The target is a bacterial cupin domain-containing protein, and the binder is a nanobody, numbered sequentially along its chain. The site spans several strands and their neighboring loops, mixing charged side chains with prolines and aromatic rings. All structures here are modelled, and every effect on binding comes from computation rather than experiment.

Target sequence: MRFVHHPAATVTGPLQPKGQRPGADSGDPQISSVAFDAPDDVRVGVWQCEPGGWPVRNRPDTETCYILSGRATITDAATGDRYEVVAGDVIVQPKGWSGRWDVTETVRKVYSIGVPAADG

Starting nanobody: QVQLQESGGGLVQPGGSLRLSCTASESILRFENIGWYRQISGKERELVARIDIESGYNDYSDSVKGRFTITRDNTKNTVYLQMNSLKRGDTAVYYCNAKLEVGFKSTDIWGQGTQVTVSS

The predicted pose of the binder on its target:
């Protein structure tokens, strides 16, 4: 494993268009993103999504992210609770989580996804 | 150099089942997506099933929905394709494919392919 540093310009700068968010059921949420060089046991990157919505069903991994800009409503499927998410927020979507995202202003986030431990 | 190794192909009767395996030489979290394509003789490769790593979304071609299931085992760096209710039209070479993305650079990685033959 090695130390990795990605300067602010790589976080706030250009992203690669990726097309519509998979599974979108509302709007036409276009994704742009970049994956950073990182150790093998994590995936780290920047992600941006235009307005639109999609369900999240039984996430296979835990994702932690920091919201740089934009606005979304996130609904937890188990509780029905709704969260307005804005710049400055931290979100954790744990492995197994179900809910939905509804982006109302283009969201940009830094995210980290880890490999679940083999010994649970 | 990332490598993909397929196994599990073979000869099967219509209505039968097979399970294909694809093992990556690195963590599958390094990929933007990973899944299976097939090449029916005389045709171009076509998507069969694919996992989008960031979203966790599983994408299936219409011709296999309800019959094939893609799954993964992060601890073994392996994805599986469970193929049920096989038809003669499923006869093809099946290829594992992963898209490796670092920064703005994106590379397709292909396995060697494994033959699936559905014959009465």
């Amino acid at each position: 494993m090695r130390f990795v540093h990605h300067p602010a310009a790589t976080v706030t700068g250009p992203l690669q268009p990726k097309g519509q968010r998979p599974g979108a059921d509302s709007g036409d949420p276009q994704i742009s993103s970049v994956a950073f060089d990182a150790p093998d046991d994590v995936r780290v990157g920047v992600w941006q999504c235009e307005p639109g919505g999609w369900p999240v069903r039984n996430r296979p991994d835990t994702e932690t992210c920091y919201i740089l800009s934009g606005r979304a409503t996130i609904t937890d499927a188990a509780t029905g609770d709704r969260y307005e998410v804005v710049a400055g927020d931290v979100i954790v979507q744990p492995k197994g989580w179900s809910g939905r995202w509804d982006v109302t202003e283009t969201v940009r986030k830094v995210y980290s996804i880890g490999v679940p431990a083999a010994d649970g | 150099q990332v490598q993909l190794q397929e196994s599990g192909g073979g000869l099967v009767q219509p209505g039968g089942s097979l399970r294909l395996s694809c093992t990556a030489s690195e963590s599958i979290l390094r990929f933007e997506n990973i899944g299976w394509y097939r090449q029916i003789s005389g045709k171009e490769r076509e998507l069969v099933a694919r996992i989008d790593i960031e979203s966790g979304y599983n994408d299936y071609s219409d011709s296999v929905k309800g019959r094939f299931t893609i799954t993964r085992d992060n601890t073994k760096n392996t994805v599986y394709l469970q193929m049920n209710s096989l038809k003669r039209g499923d006869t093809a070479v099946y290829y594992c494919n992963a898209k490796l993305e670092v920064g703005f650079k994106s590379t397709d990685i292909w396995g060697q392919g494994t033959q699936v033959t559905v014959s009465s």

Each step edits the template, meaning the best design so far.

What happens when CDR2 takes Ile53Leu, Gly56Arg and Tyr57Ile together? Predicted binding is severely impaired, and no reliable pose emerges. In the template, Tyr57 rests on target Pro22 and Gly23, while Ile53 and Gly56 only graze the target. Losing the ring may matter, but the three edits cannot be separated.

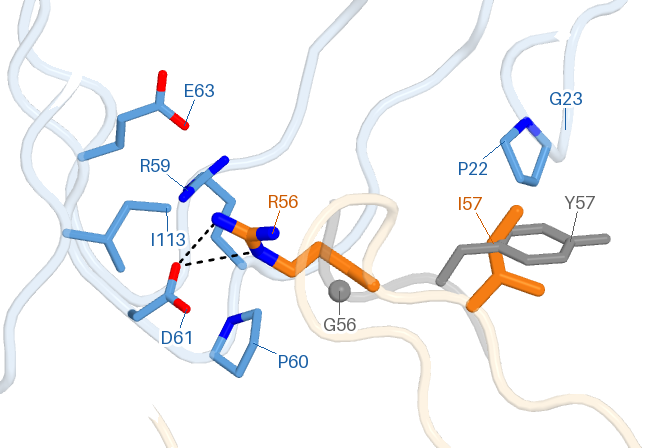
Gly56Arg and Tyr57Ile near target Pro22, Gly23, Arg59 and Pro60, with old side chains gray, new ones orange and target residues blue. These views use one predicted model apiece and draw its polar contacts as dashes; the text counts only contacts that most of the models share.

How does Ser55Glu fare in the same loop? It is predicted to improve binding and enters the template. Serine merely brushes the target. Glutamate packs against target Arg21 and Pro22, forms a salt bridge and a backbone hydrogen bond with Arg21, and hydrogen-bonds to Trp47, so its reach and charge seem well matched here. The binder's Glu54 also changes partners, trading target Lys109 for Arg43, escaping the like charge of Glu63 and gaining hydrogen bonds to Ser33 and Tyr111.

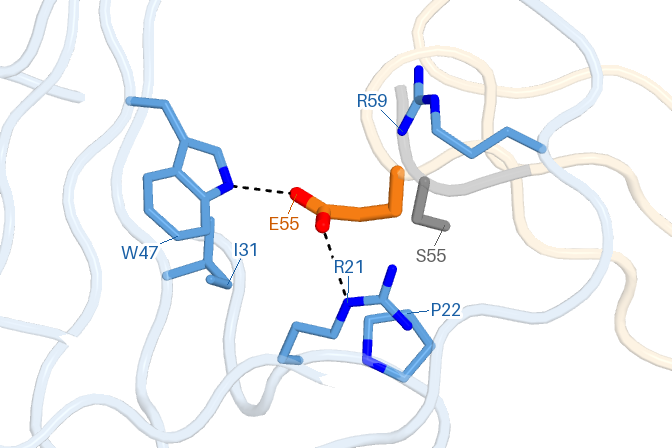
Ser55Glu with target Arg21, Pro22 and Trp47.

What about reversing a CDR1 charge with Arg30Glu? The design comes out far behind in the prediction, with no dependable pose. Arg30 has only slight contact with target Asp40 and Arg43, but an acid beside Asp40 could plausibly be repelled.

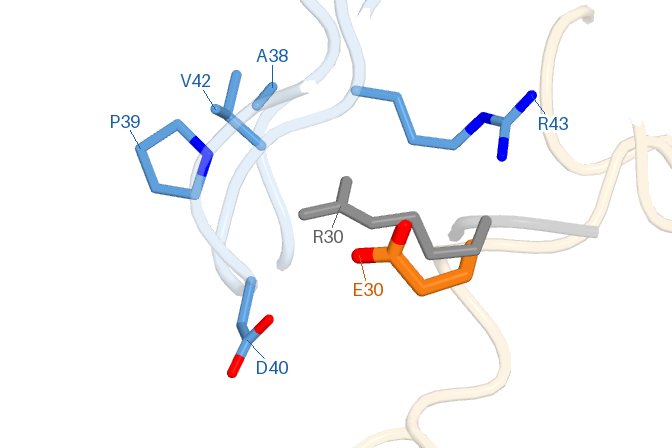
Arg30Glu with target Ala38, Asp40 and Arg43.

What does a ring do in Glu55Phe? It is predicted to be very damaging. Phenylalanine keeps the backbone hydrogen bond to target Arg21 and lies against Pro22 and Ile31, but gives up the salt bridge and the bond to Trp47. The binder's Glu54 also loses its hydrogen bond to target Tyr111. Nonpolar packing appears a poor substitute for this polar network.

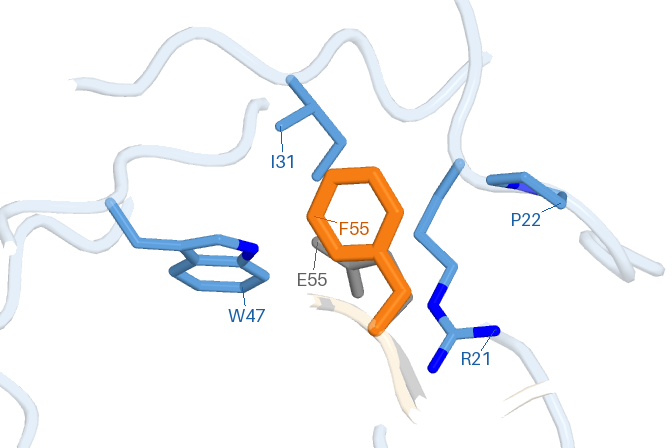
Glu55Phe with target Arg21, Pro22, Ile31 and Trp47.

Does Lys99Arg in CDR3 make a difference? The edit is predicted to be tolerated, with no real change, and is not kept. Neither side chain makes lasting contact with the target.

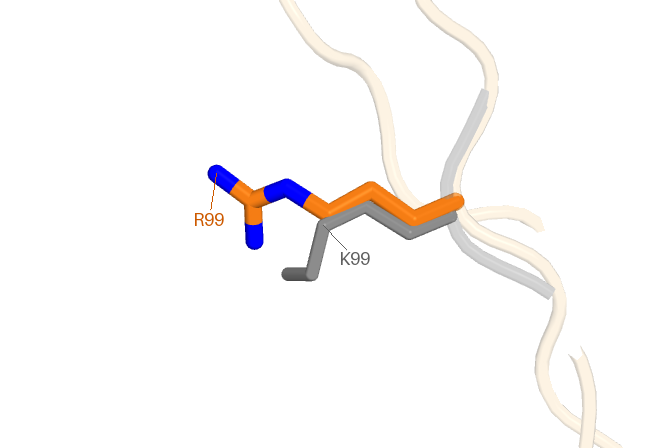
Lys99Arg, with no target residue close enough to draw.

How do Leu29Tyr, Phe31Glu and Glu54Ile work in combination? They score far below the template, and the model finds no convincing pose. Leu29 had packed on target Asp41 and Val42, and both it and Phe31 made backbone hydrogen bonds with Arg43. Isoleucine cannot reproduce Glu54's polar links to target Ser33, Tyr111 and Arg43, which is one possible cause among several.

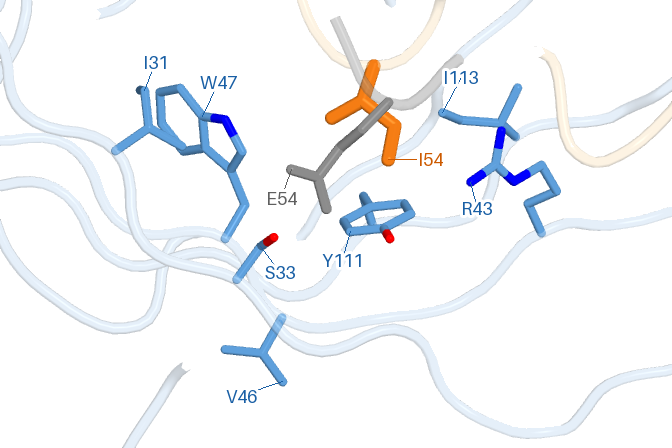
Glu54Ile with target Ser33, Arg43, Trp47 and Tyr111.

What follows from Glu55Asp, Gly56Leu and Gly103His? This step comes out behind in the prediction. Aspartate retains the hydrogen bonds to target Arg21 and Trp47 but lacks the salt bridge, perhaps because it is shorter. Leu56 adds packing on target Arg59 and Pro60, while His103 in CDR3 only skims the surface. No single edit can be blamed.

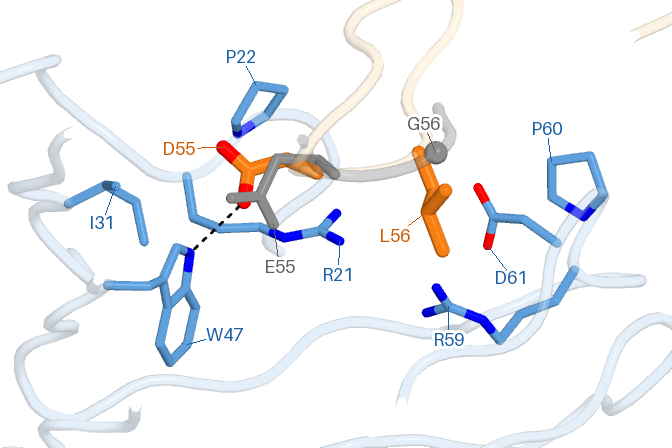
Glu55Asp and Gly56Leu with target Arg21, Trp47, Arg59 and Pro60.

What does Val102Arg bring to CDR3? It scores about level with the template, which stays unchanged. Neither residue holds a steady contact in this step, so the added charge seems to have no partner.

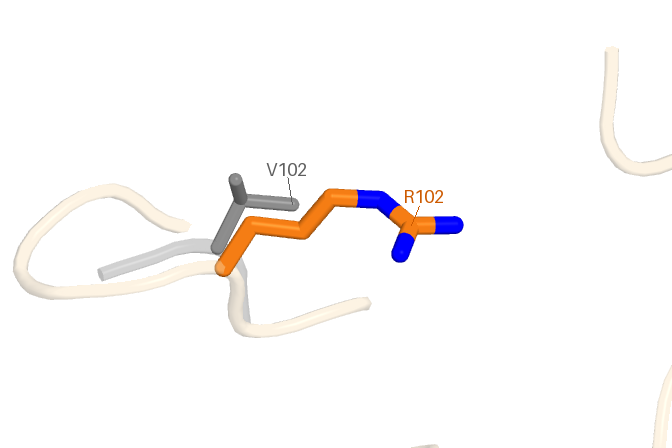
Val102Arg, with no target residue within drawing range.

And Gly56Lys on its own? It is predicted to impair binding. Glycine hardly reaches target Pro60, whereas lysine packs on Arg59 and Pro60 and forms salt bridges with Asp61 and Glu63. It also sits close to the positive Arg59. That repulsion, or the extra bulk, may outweigh the new ion pairs.

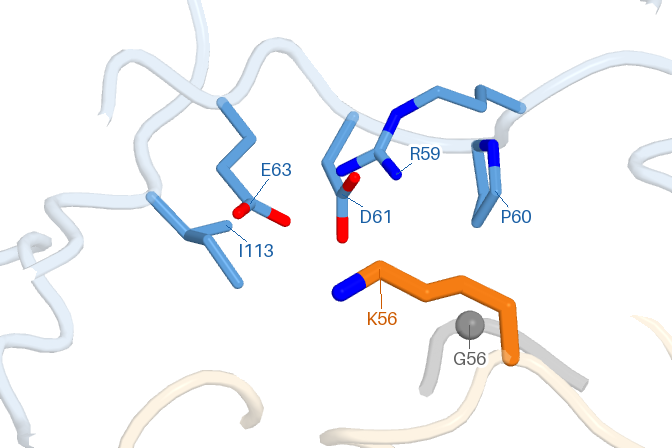
Gly56Lys with target Arg59, Pro60, Asp61 and Glu63.

Where do Arg30Trp and Gly103Thr leave the design? It falls behind in the prediction. Tryptophan only brushes the target around Ala38 to Asp40, and threonine loses glycine's faint contact with Gln16. The binder's Phe104 comes away from target Pro14 and Leu15, possibly because CDR3 shifts, though neither edit is isolated.

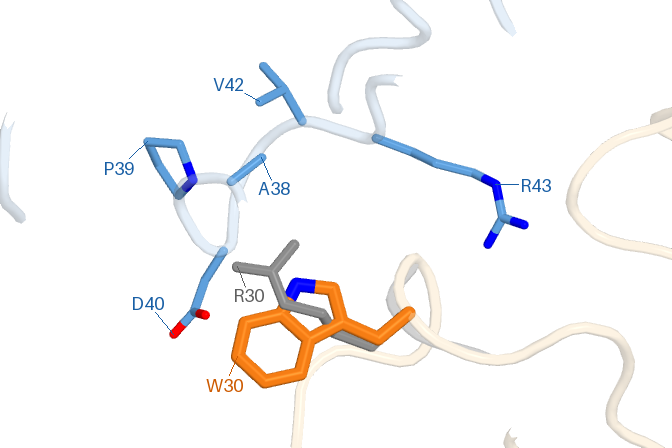
Arg30Trp with target Ala38, Pro39, Asp40 and Arg43.

What is the effect of Leu29Phe with Asp52Ile? The pair is predicted to be advantageous, and both join the template. Phe29 preserves leucine's contacts and extends its packing to target Arg43, Ile113, Gly114 and Val115. Ile52 settles on target Pro22, which aspartate scarcely reached. Fuller nonpolar packing probably explains the shared gain, despite the loss of the salt bridge from binder Glu54 to target Arg43.

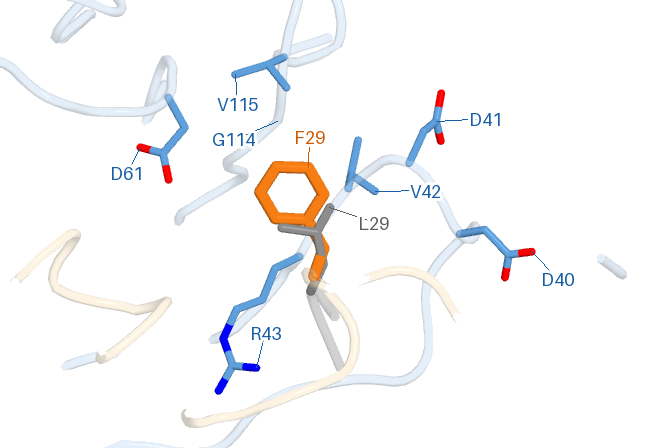
Leu29Phe with target Val42, Arg43, Gly114 and Val115.

How does the template respond to Arg30His, Gly56Ala and Leu100Arg? The design comes out ahead in the prediction, and all three are carried forward. Where arginine only grazed the target, His30 hydrogen-bonds to the backbone of Ala38, Asp40 and Val42. Ala56 sets its methyl group on target Pro60, and Arg100 comes just within reach of Asp37. The binder's Ser27 also moves from target Asp40 to Asp41. The histidine's bonds are a tempting explanation, but the credit belongs to the set.

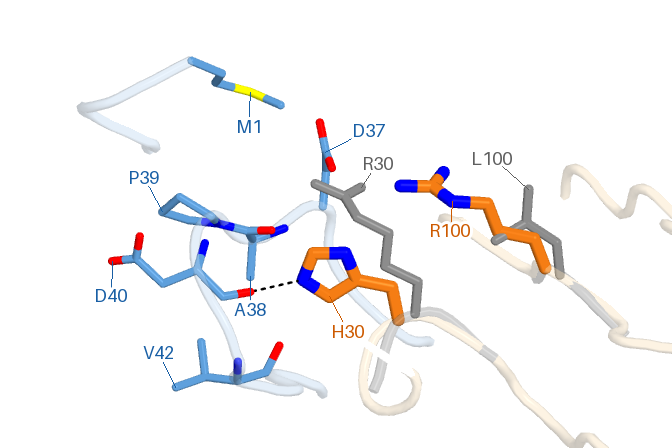
Arg30His and Leu100Arg with target Asp37, Ala38, Asp40 and Val42.

What does Ile53Trp do in CDR2? It is predicted to impair binding sharply. Isoleucine lightly touches target Arg43, Asp61 and Ile113. Tryptophan packs on Arg43, but binder Phe29 loses its backbone hydrogen bond to that residue and its contact with Asp61. The large ring may crowd the CDR1 contacts.

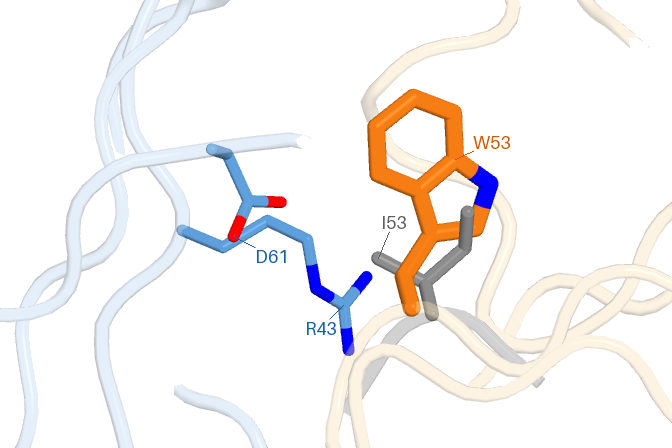
Ile53Trp with target Arg43 and Asp61.

What comes of Glu101Leu and Gly103Leu in CDR3? Together they score below the template. Leu101 cannot make glutamate's salt bridge to target Lys18, and Leu103 lacks glycine's backbone-to-backbone hydrogen bond with Ala35. Binder Phe104 also leaves target Pro14. Any of these losses could contribute.

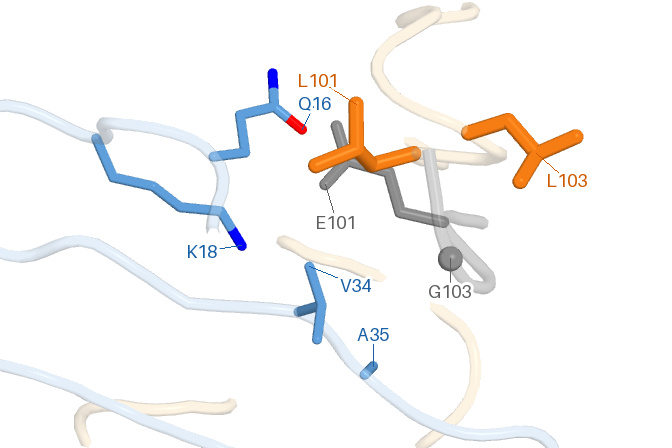
Glu101Leu and Gly103Leu with target Gln16, Lys18 and Ala35.

How does Tyr57Lys compare? It lands far behind in the prediction. Lysine still meets target Pro22 but not Gly23, and binder Ser27 loses its hold on target Asp41. A flat ring probably covers this proline-glycine stretch better than a flexible, charged chain.

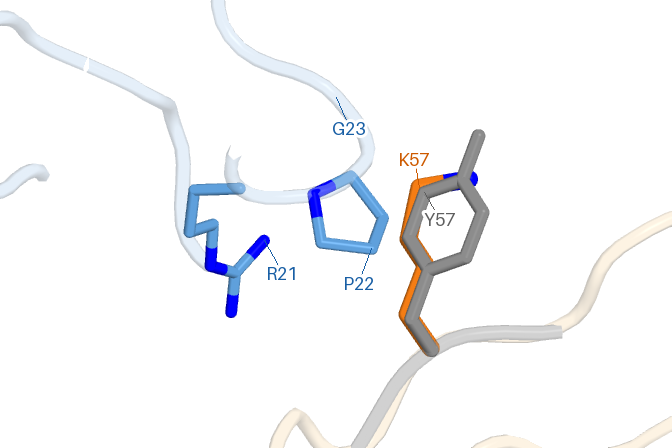
Tyr57Lys with target Arg21, Pro22 and Gly23.

What if Phe31Glu, Glu55Tyr and Phe104Val arrive together? The combination is predicted to be highly damaging and yields no trustworthy pose. It changes a residue that backbone-bonds to target Arg43, removes the acid paired with Arg21, and shrinks the side chain covering Pro14, Leu15, Gln16 and Val34. Their separate costs are unknown.

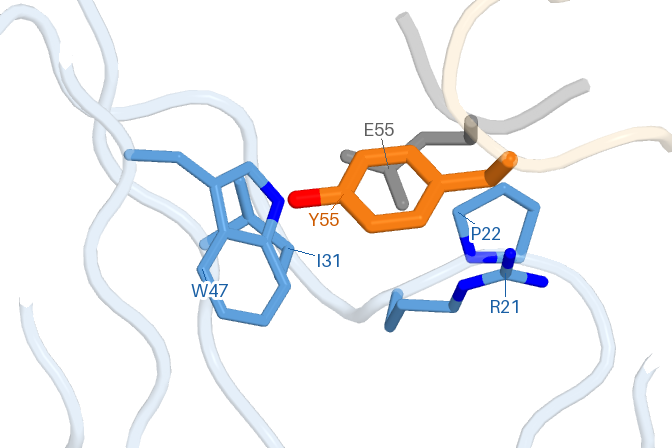
Glu55Tyr laid onto the template's pose, with target Arg21, Pro22, Ile31 and Trp47.

And when Glu55Tyr is paired with Ser27His? The result scores far below the template. His27 packs on target Asp40 and Asp41 without serine's hydrogen bond, and binder His30 loses its bonds to Ala38 and Val42. Tyr55 lies on target Pro22 and Ile31 but forfeits the Arg21 salt bridge and Trp47 hydrogen bond. This echoes phenylalanine at that position, although Ser27His may share the blame.

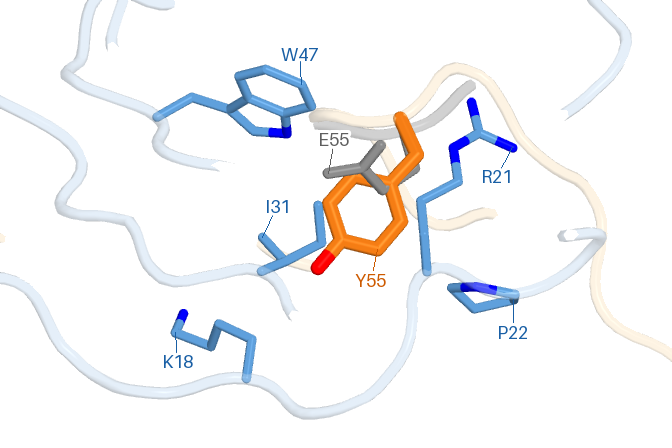
Glu55Tyr with target Arg21, Pro22, Ile31 and Trp47.

The best design overall carries Leu29Phe, Arg30His, Asp52Ile, Ser55Glu, Gly56Ala and Leu100Arg. It comes out far ahead of the start in the prediction, with a confidently modelled interface.

Final nanobody: QVQLQESGGGLVQPGGSLRLSCTASESIFHFENIGWYRQISGKERELVARIIIEEAYNDYSDSVKGRFTITRDNTKNTVYLQMNSLKRGDTAVYYCNAKREVGFKSTDIWGQGTQVTVSS

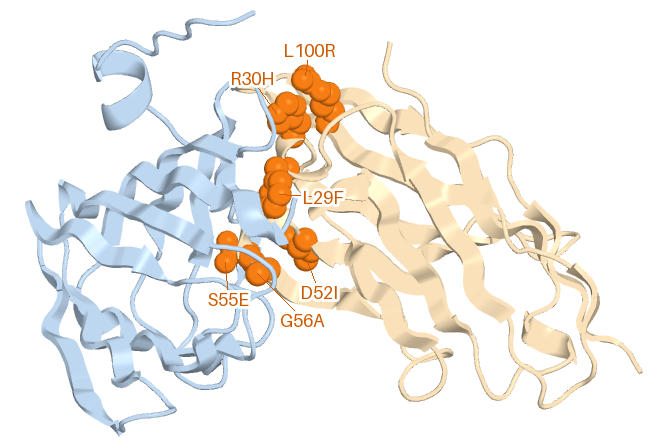
The final complex, with the target pale blue, the binder pale orange and side chains that differ from the start as orange spheres.

What, then, does this target want from a binder? In CDR2, the predictions most clearly favor glutamate at 55, facing target Arg21 and Trp47, and tyrosine at 57, over Pro22 and Gly23. Around them, they favor keeping Glu54 for its hydrogen bonds, with nonpolar Ile52 and small Ala56 against the target's prolines.

In CDR1, the favored design has Phe29 spread over the target's Val42 and Ile113 to Val115, and His30 bonding to loop backbone, though both arrive with other edits. In CDR3, it keeps Glu101 for target Lys18, glycine at 103 beside Ala35, and Phe104 over Pro14 to Gln16. Binder Glu32 and framework Arg72 add salt bridges that no step tests, while arginine at 99 or 102 makes little difference.

The predictions argue against an acid at binder position 30, tryptophan at 53, an aromatic ring at 55, and lysine at 56 or 57. Added contacts appear to be worth little when they displace the polar ones already in place.